The target is the type VI secretion system tube protein Hcp from Comamonadaceae.

Target sequence: MSWTYDGKLDPDEALRLLDYLSGESGNDFSMMIESKGTPIEGESVRTYEDGKQRMDIGGYSYKSDVVIPPGSSKGKLRNYSFIVIRDCDAATASIASLMKSQDADLKVTVSVFKAGGDSSKDLQSHLEFVLEGARVNCHAIVTGGTPKRPCDIIFFDYTKLEIRSAPQQKTGARGAVRTCTFTGN

Starting minibinder sequence: GSSSSSSSSSAERYERKREVVKEMLEIYSEMAEDVIEEEGLDEEEARRVRNRFLVDFLIDYIKIFG

Backbone model:
């Protein structure tokens, strides 16, 4: 079975992930978790193209690399666990339940929006990560940050990852979407 | 161990934080490998232990610096 490699954080990734907790940020990230096609209900107030509610997240970390065995010209792609940090809200218990039930066929969509005004063009993400065959590998609730508050730390494992990216045109509209798909390991 | 000076630039403060985080990550990683080796854990169990120690690092960092 193709699983993601163990989560490993270098110091710079750790600091960036933790920057969310050091103060209020203008980050504009959302997450949708689907179990058997049904989204977990979230509290995001942003209006999305599909009209579906999602949950807000404060930060994420994604990493992949290539390991080239000695004496080989061919590398092996490694994908690491996807890490999310967010404020606790109504979705927190739902996330805990997904781990308790060991649901391993989740679909997780993390969407990144560029900062901007409230125009309808701000409803489109320019970077998305879609995890499939996903599961909650670890879920921690911790208090901290400024202001001190309860936060979720979530590790997702997955067997398939899709990265979607698109340019923002000078009109503010999203341009053509480019896609890359990985299958685990 | 770290040392600090209130007159340091932003870049110097970032680098000191980075060094602390690096040292913590190494310590937590070594603790995870020690548990794995000591208990003879298989790959699935080892993976959970490594992720647990990584989460413990994040929690401890937040307590110290949050």
């Amino acid at each position: 079975m193709s699983w993601t490699y163990d989560g490993k954080l270098d110091p710079d990734e750790a600091l960036r992930l933790l920057d969310y907790l050091s103060g209020e940020s203008g980050n504009d990230f959302s997450m949708m978790i689907e179990s058997k096609g049904t989204p977990i209900e979230g509290e995001s107030v942003r209006t999305y193209e599909d009209g579906k509610q999602r949950m807000d997240i404060g930060g994420y970390s994604y990493k992949s690399d290539v390991v080239i065995p000695p004496g080989s010209s061919k590398g092996k792609l490694r994908n690491y666990s996807f890490i999310v940090i967010r404020d606790c809200d109504a979705a927190t218990a739902s996330i805990a339940s997904l781990m308790k039930s060991q649901d391993a066929d989740l679909k997780v969509t993390v969407s990144v929006f560029k900062a901007g005004g409230d125009s309808s063009k701000d409803l489109q993400s320019h970077l998305e990560f879609v995890l499939e065959g996903a599961r909650v590998n670890c879920h921690a609730i911790v208090t901290g940050g400024t202001p001190k508050r309860p936060c979720d730390i979530i590790f997702f494992d997955y067997t398939k990852l899709e990265i979607r990216s698109a340019p923002q045109q000078k009109t503010g509209a999203r341009g053509a979407v480019r896609t890359c798909t990985f299958t685990g390991n | 161990g770290s040392s600090s000076s209130s007159s340091s630039s932003s870049a110097e403060r970032y680098e000191r934080k980075r060094e602390v985080v690096k040292e913590m990550l190494e310590i937590y990683s070594e603790m995870a490998e020690d548990v794995i080796e000591e208990e003879g854990l298989d790959e699935e169990e080892a993976r959970r232990v490594r992720n647990r120690f990584l989460v413990d690092f994040l929690i401890d960092y937040i307590k110290i610096f949050g």

All structures and binding outcomes here are computed predictions, and none has been checked by experiment.

What does proline in place of Arg50 do in the binder's second helix? By the model, the variant is less likely to bind. Neither it nor the starting design docks reliably, so contacts offer no explanation, though proline may disturb the helix. The starting design remains the current lead.

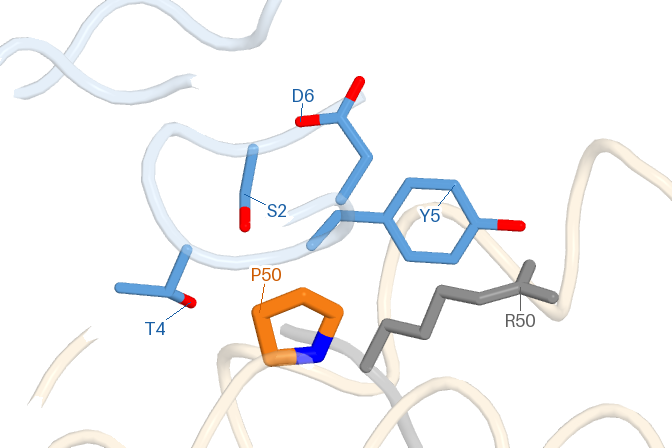
Proline in place of Arg50 near target Thr4, Tyr5 and Asp6, with the old side chain gray, the new one orange and target residues blue. Here and below, any dashes link polar atoms that lie close in one sampled model; the discussion ignores those that don't recur across predictions.

What if that proline comes with threonine in place of Lys22, in the first helix, and phenylalanine in place of Arg47, in the second? Predicted binding is about level with the current lead. The added mutations may offset the proline, but the binder's placement stays uncertain, and none is kept.

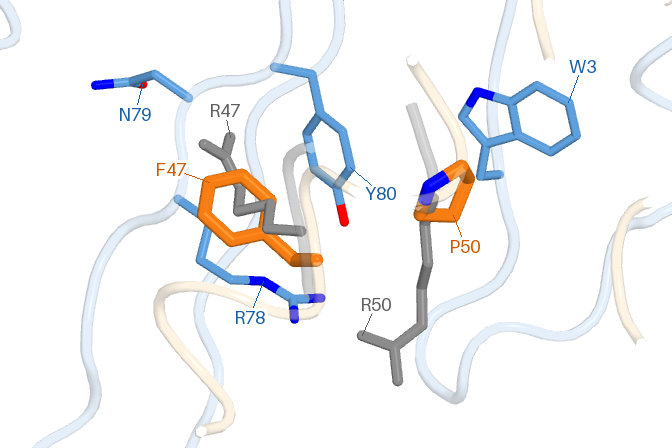
Phenylalanine in place of Arg47 and proline in place of Arg50 near target Trp3, Asn79 and Tyr80, with the old binder overlaid on the new pose.

How about alanine in place of Val21, phenylalanine in place of Tyr61 and methionine in place of Ile62? The model finds binding about as likely as before. These mutations reshape hydrophobic side chains on both helices without settling the binder onto Hcp, and the current lead stands.

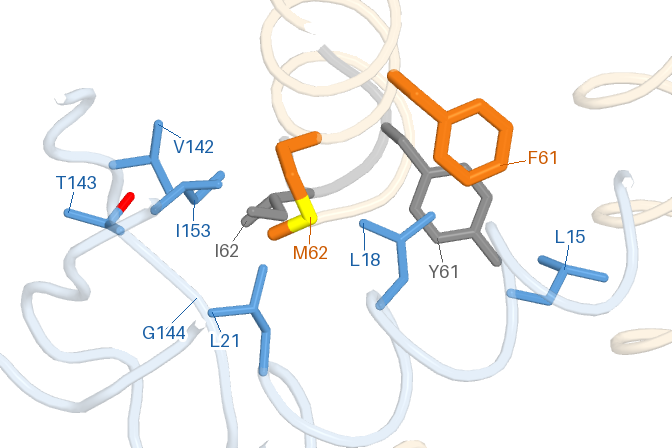
Methionine in place of Ile62 and phenylalanine in place of Tyr61 near target Leu18, Leu21 and Val142.

What follows from glutamate in place of Arg18, isoleucine in place of Phe57 and glutamine in place of Tyr61? Binding becomes less likely in the model. The first helix has a charge reversed and the second loses aromatic rings, but without a dependable pose the cause is unclear.

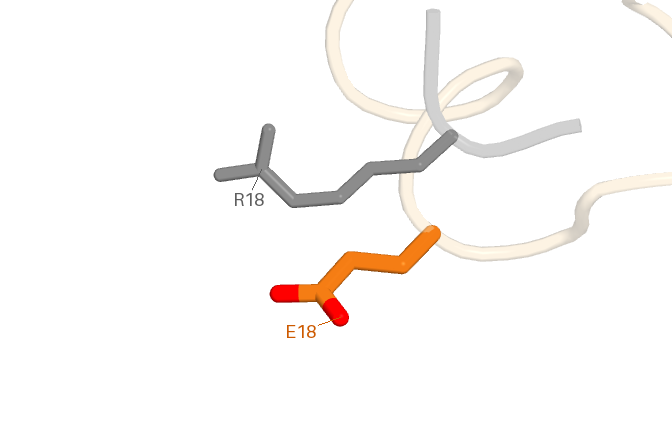
Glutamate in place of Arg18, with the old binder overlaid on the new pose and no target residue close enough to draw.

How does the binder fare with lysine in place of Leu25, tyrosine in place of Arg47 and valine in place of Leu58? It is predicted to be less likely to bind. Each helix gives up a leucine, a good helix former, though the docking is again too uncertain to explain the loss.

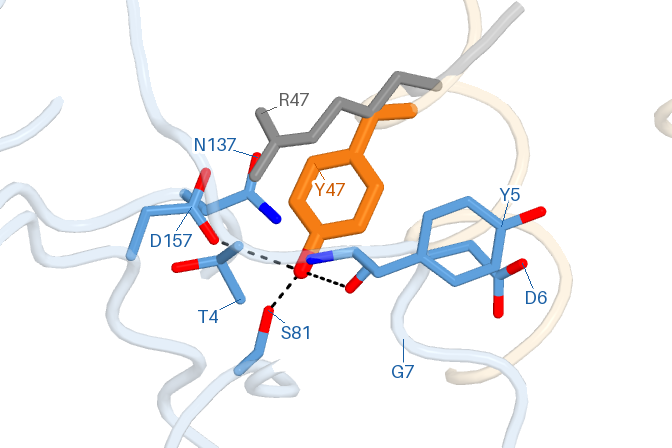
Tyrosine in place of Arg47 near target Asp6, Asn137 and Asp157.

What about serine in place of Tyr14, valine in place of Tyr61 and proline in place of Gly66, in the binder's terminal loop? The computed prospects hardly move. Removing a ring from each helix and stiffening the tail yields no trustworthy placement, so the starting design still leads.

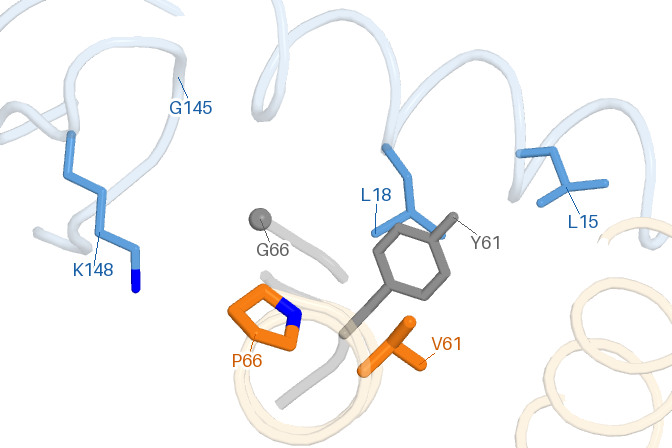
Valine in place of Tyr61 and proline in place of Gly66 near target Leu18, Gly145 and Lys148.

What comes of tryptophan in place of Val21, histidine in place of Arg47 and glutamine in place of Leu58? The model rates this variant less likely to bind. Added bulk on the first helix or lost hydrophobicity on the second could matter, but there are no reliable contacts to judge by.

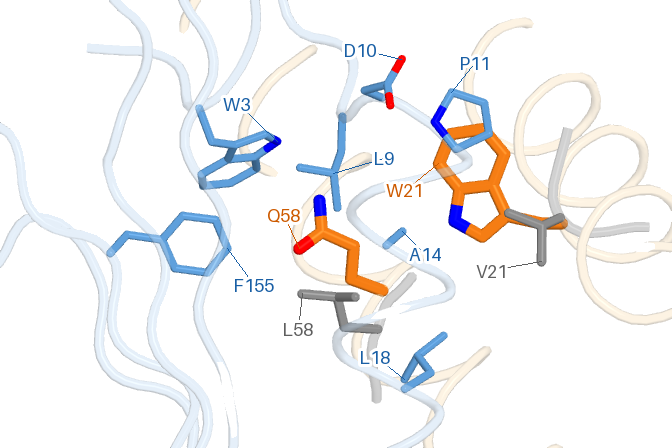
Tryptophan in place of Val21 and glutamine in place of Leu58 near target Leu9, Pro11 and Leu18.

What does isoleucine in place of Leu54 do on its own? The variant is more likely to bind, by the model, and becomes the current lead. The binder now takes a definite position, with Ile54 on its second helix resting against target Leu9 and Phe155. Isoleucine branches closer to the backbone than leucine does, and that shape presumably suits this hydrophobic patch.

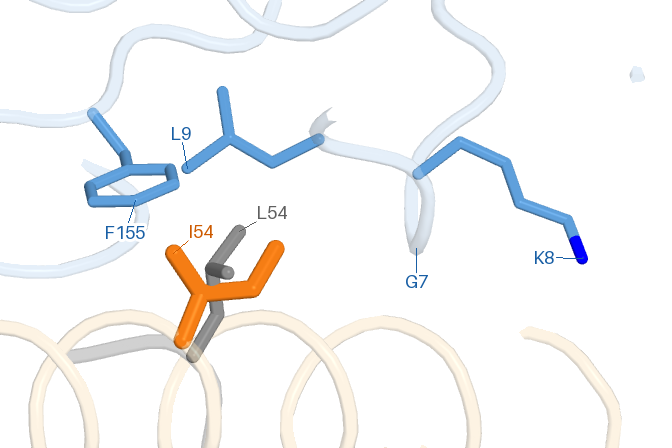
Isoleucine in place of Leu54 near target Leu9 and Phe155.

What happens with leucine in place of Ile54, glutamate in place of Asp60 and leucine in place of Tyr61? Predicted binding is less likely, and the mutations are dropped. In the current lead, binder Tyr61 lies against target Leu18, while binder Asp60 has no consistent partner. The variant loses the defined pose altogether. Reverting position 54 is the natural suspect, given its effect alone, though the other mutations may contribute.

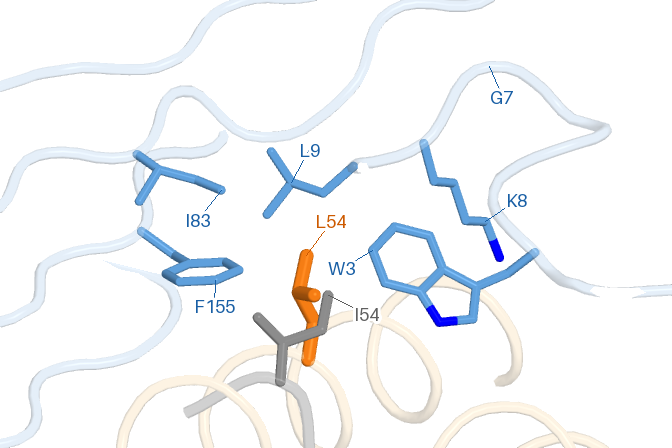
Leucine in place of Ile54 near target Leu9, Ile83 and Phe155.

How does the first helix take arginine in place of Tyr14? The model sees about the same chance of binding. Both side chains touch target Leu15, but tyrosine's hydrogen bond to target Asp12 gives way to a salt bridge with Asp19, and binder Val21 loses contact with target Leu15. The gains and losses seem to cancel, and the current lead is unchanged.

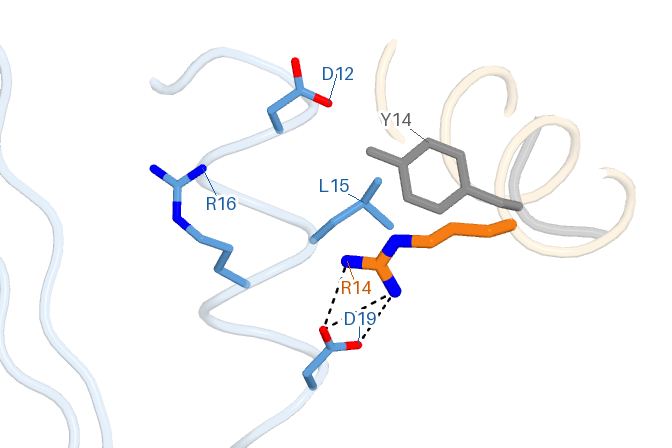
Arginine in place of Tyr14 near target Asp12, Leu15 and Asp19.

What if that arginine is joined by alanine in place of Ser6 and serine in place of Arg48? This combination is less likely to bind, by the model, and is set aside. Binder Arg14 again pairs with target Asp19. Binder position 6 has no lasting contact either way, and position 48 gives up only a glancing touch on target Asn137. These contacts do not explain the decline.

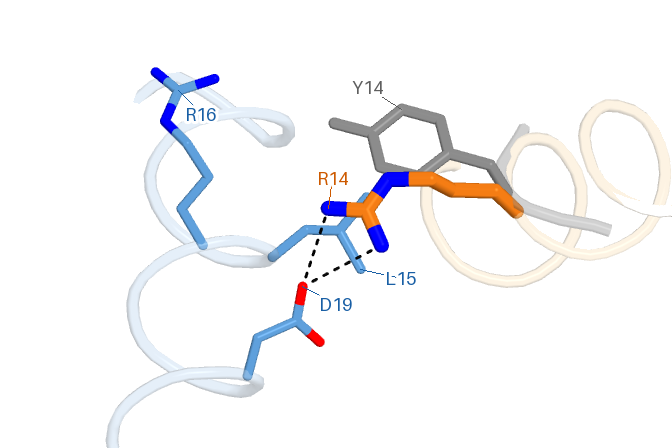
Arginine in place of Tyr14 near target Leu15, Arg16 and Asp19, with the old binder overlaid on the new pose.

What is the effect of alanine in place of Arg18, tryptophan in place of Lys22 and glutamate in place of Arg47? The model makes binding less likely, so the current lead stays. Before the mutations, binder Arg18 and Arg47 form salt bridges with target Asp12 and Asp157 respectively, and binder Lys22 leans on target Pro11. Afterward, no reliable pose remains. Removing positive partners for those aspartates plausibly hurts, but the bulky tryptophan could too.

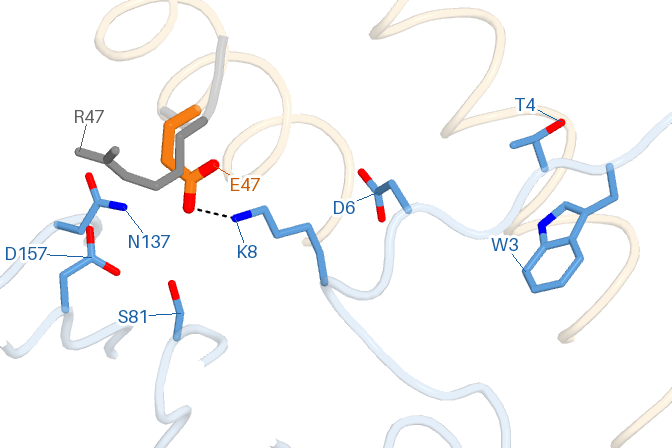
Glutamate in place of Arg47 near target Asp6, Asn137 and Asp157.

Where do arginine in place of Tyr14, asparagine in place of Leu25 and phenylalanine in place of Leu58 take the design? It is far more likely to bind, by the model, and all three pass into the current lead. Binder Leu58 reaches target Leu18 and Ile153, whereas the larger ring also meets Leu9, Leu17, Leu21 and Ile85, apparently filling a hydrophobic pocket. Binder Asn25 keeps leucine's contact with target Leu9, exchanges target Pro11 for Lys8, and hydrogen bonds to the Leu9 backbone.

Along the first helix, binder Arg14 and Lys17 gain salt bridges to target Asp19 and Glu24 respectively. Binder Val21 shifts from target Pro11 toward Ala14 and Leu18, while binder Arg18 loses some packing. Since Arg14 alone changes little, Phe58 and Asn25 are the likelier sources of the gain, but their shares cannot be separated.

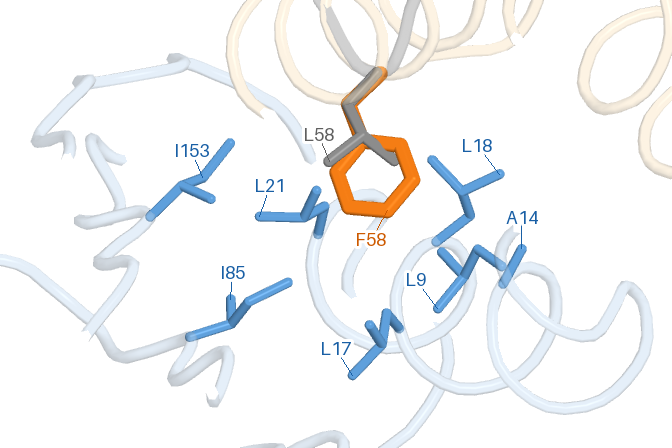
Phenylalanine in place of Leu58 among target Leu9, Leu17, Leu18, Leu21, Ile85 and Ile153.

How about leucine in place of Asn25, serine in place of Arg48 and leucine in place of Ile62? The prediction is that binding is less likely, and none is kept. Binder Leu25 returns to target Pro11, and its side chain cannot hydrogen bond to the target's Leu9 backbone. Binder Leu62 retains target Leu21 and Val142 but loses Ser22, and binder Val21 leaves target Ala14 and Leu18. Such losses may outweigh any relief from removing binder Arg48, whose positive charge sits near target Arg135.

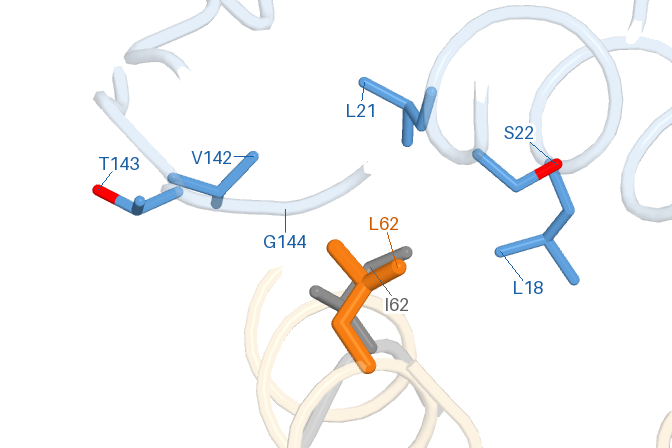
Leucine in place of Ile62 near target Leu21, Ser22 and Val142.

What results from lysine in place of Arg47, serine in place of Arg48 and alanine in place of Val55, all on the second helix? By the model, this variant is more likely to bind, and it becomes the current lead. Binder Ser48 removes the like charge beside target Arg135 and hydrogen bonds to target Asn137. Binder Lys47 lies against target Asp157, giving up arginine's hydrogen bond to the target's Asn79 backbone. The smaller Ala55 keeps target Phe155 but loses Ala140. Reduced repulsion may help, yet Ser48 also appears in two variants that fare worse, so the credit belongs to the combination.

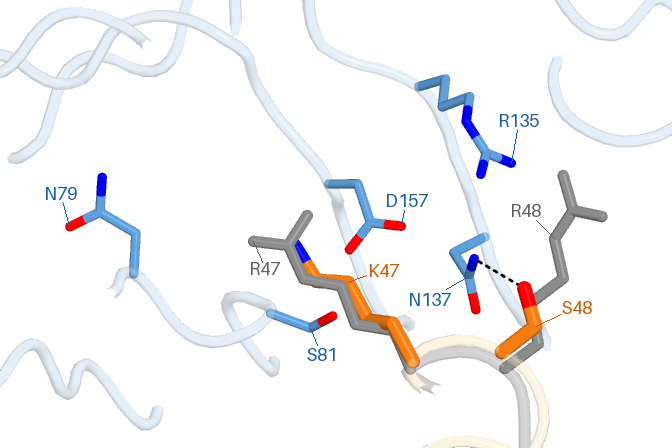
Lysine in place of Arg47 and serine in place of Arg48 near target Arg135, Asn137 and Asp157.

That variant is the best overall, with a confidently modelled interface and a far higher predicted chance of binding than the start. It carries forward Arg14, Asn25, Lys47, Ser48, Ile54, Ala55 and Phe58.

Final sequence: GSSSSSSSSSAERRERKREVVKEMNEIYSEMAEDVIEEEGLDEEEAKSVRNRFIADFFIDYIKIFG

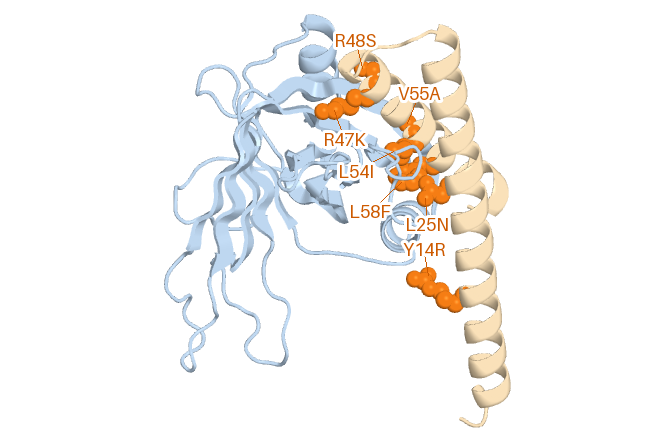
The whole final complex, with the target pale blue, the binder pale orange and side chains that differ from the start as orange spheres.

Against Hcp, the predictions favor a hydrophobic helix face of closely matched shape. That means isoleucine at binder position 54 against target Leu9 and Phe155, an aromatic ring at 58 among the target's leucines and Ile153, and binder Val21, Phe57, Tyr61 and Ile62 around target Leu18. Only Ile54 shows its benefit as a lone mutation.

Around that core, they favor positive side chains at binder positions 14, 17 and 18, facing target Asp19, Glu24 and Asp12 respectively. Small polar groups complete the edge, with binder Asn25 reaching the target's Leu9 backbone and binder Ser48 and Asn51 reaching target Asn137. The predictions argue against leucine at binder position 54 and a lone proline substitution at 50. More tentatively, since the evidence comes from combined mutations, they discourage a smaller or polar residue at 58, losing the hydrogen bond at 25, and removing the positive charges at 18 and 47.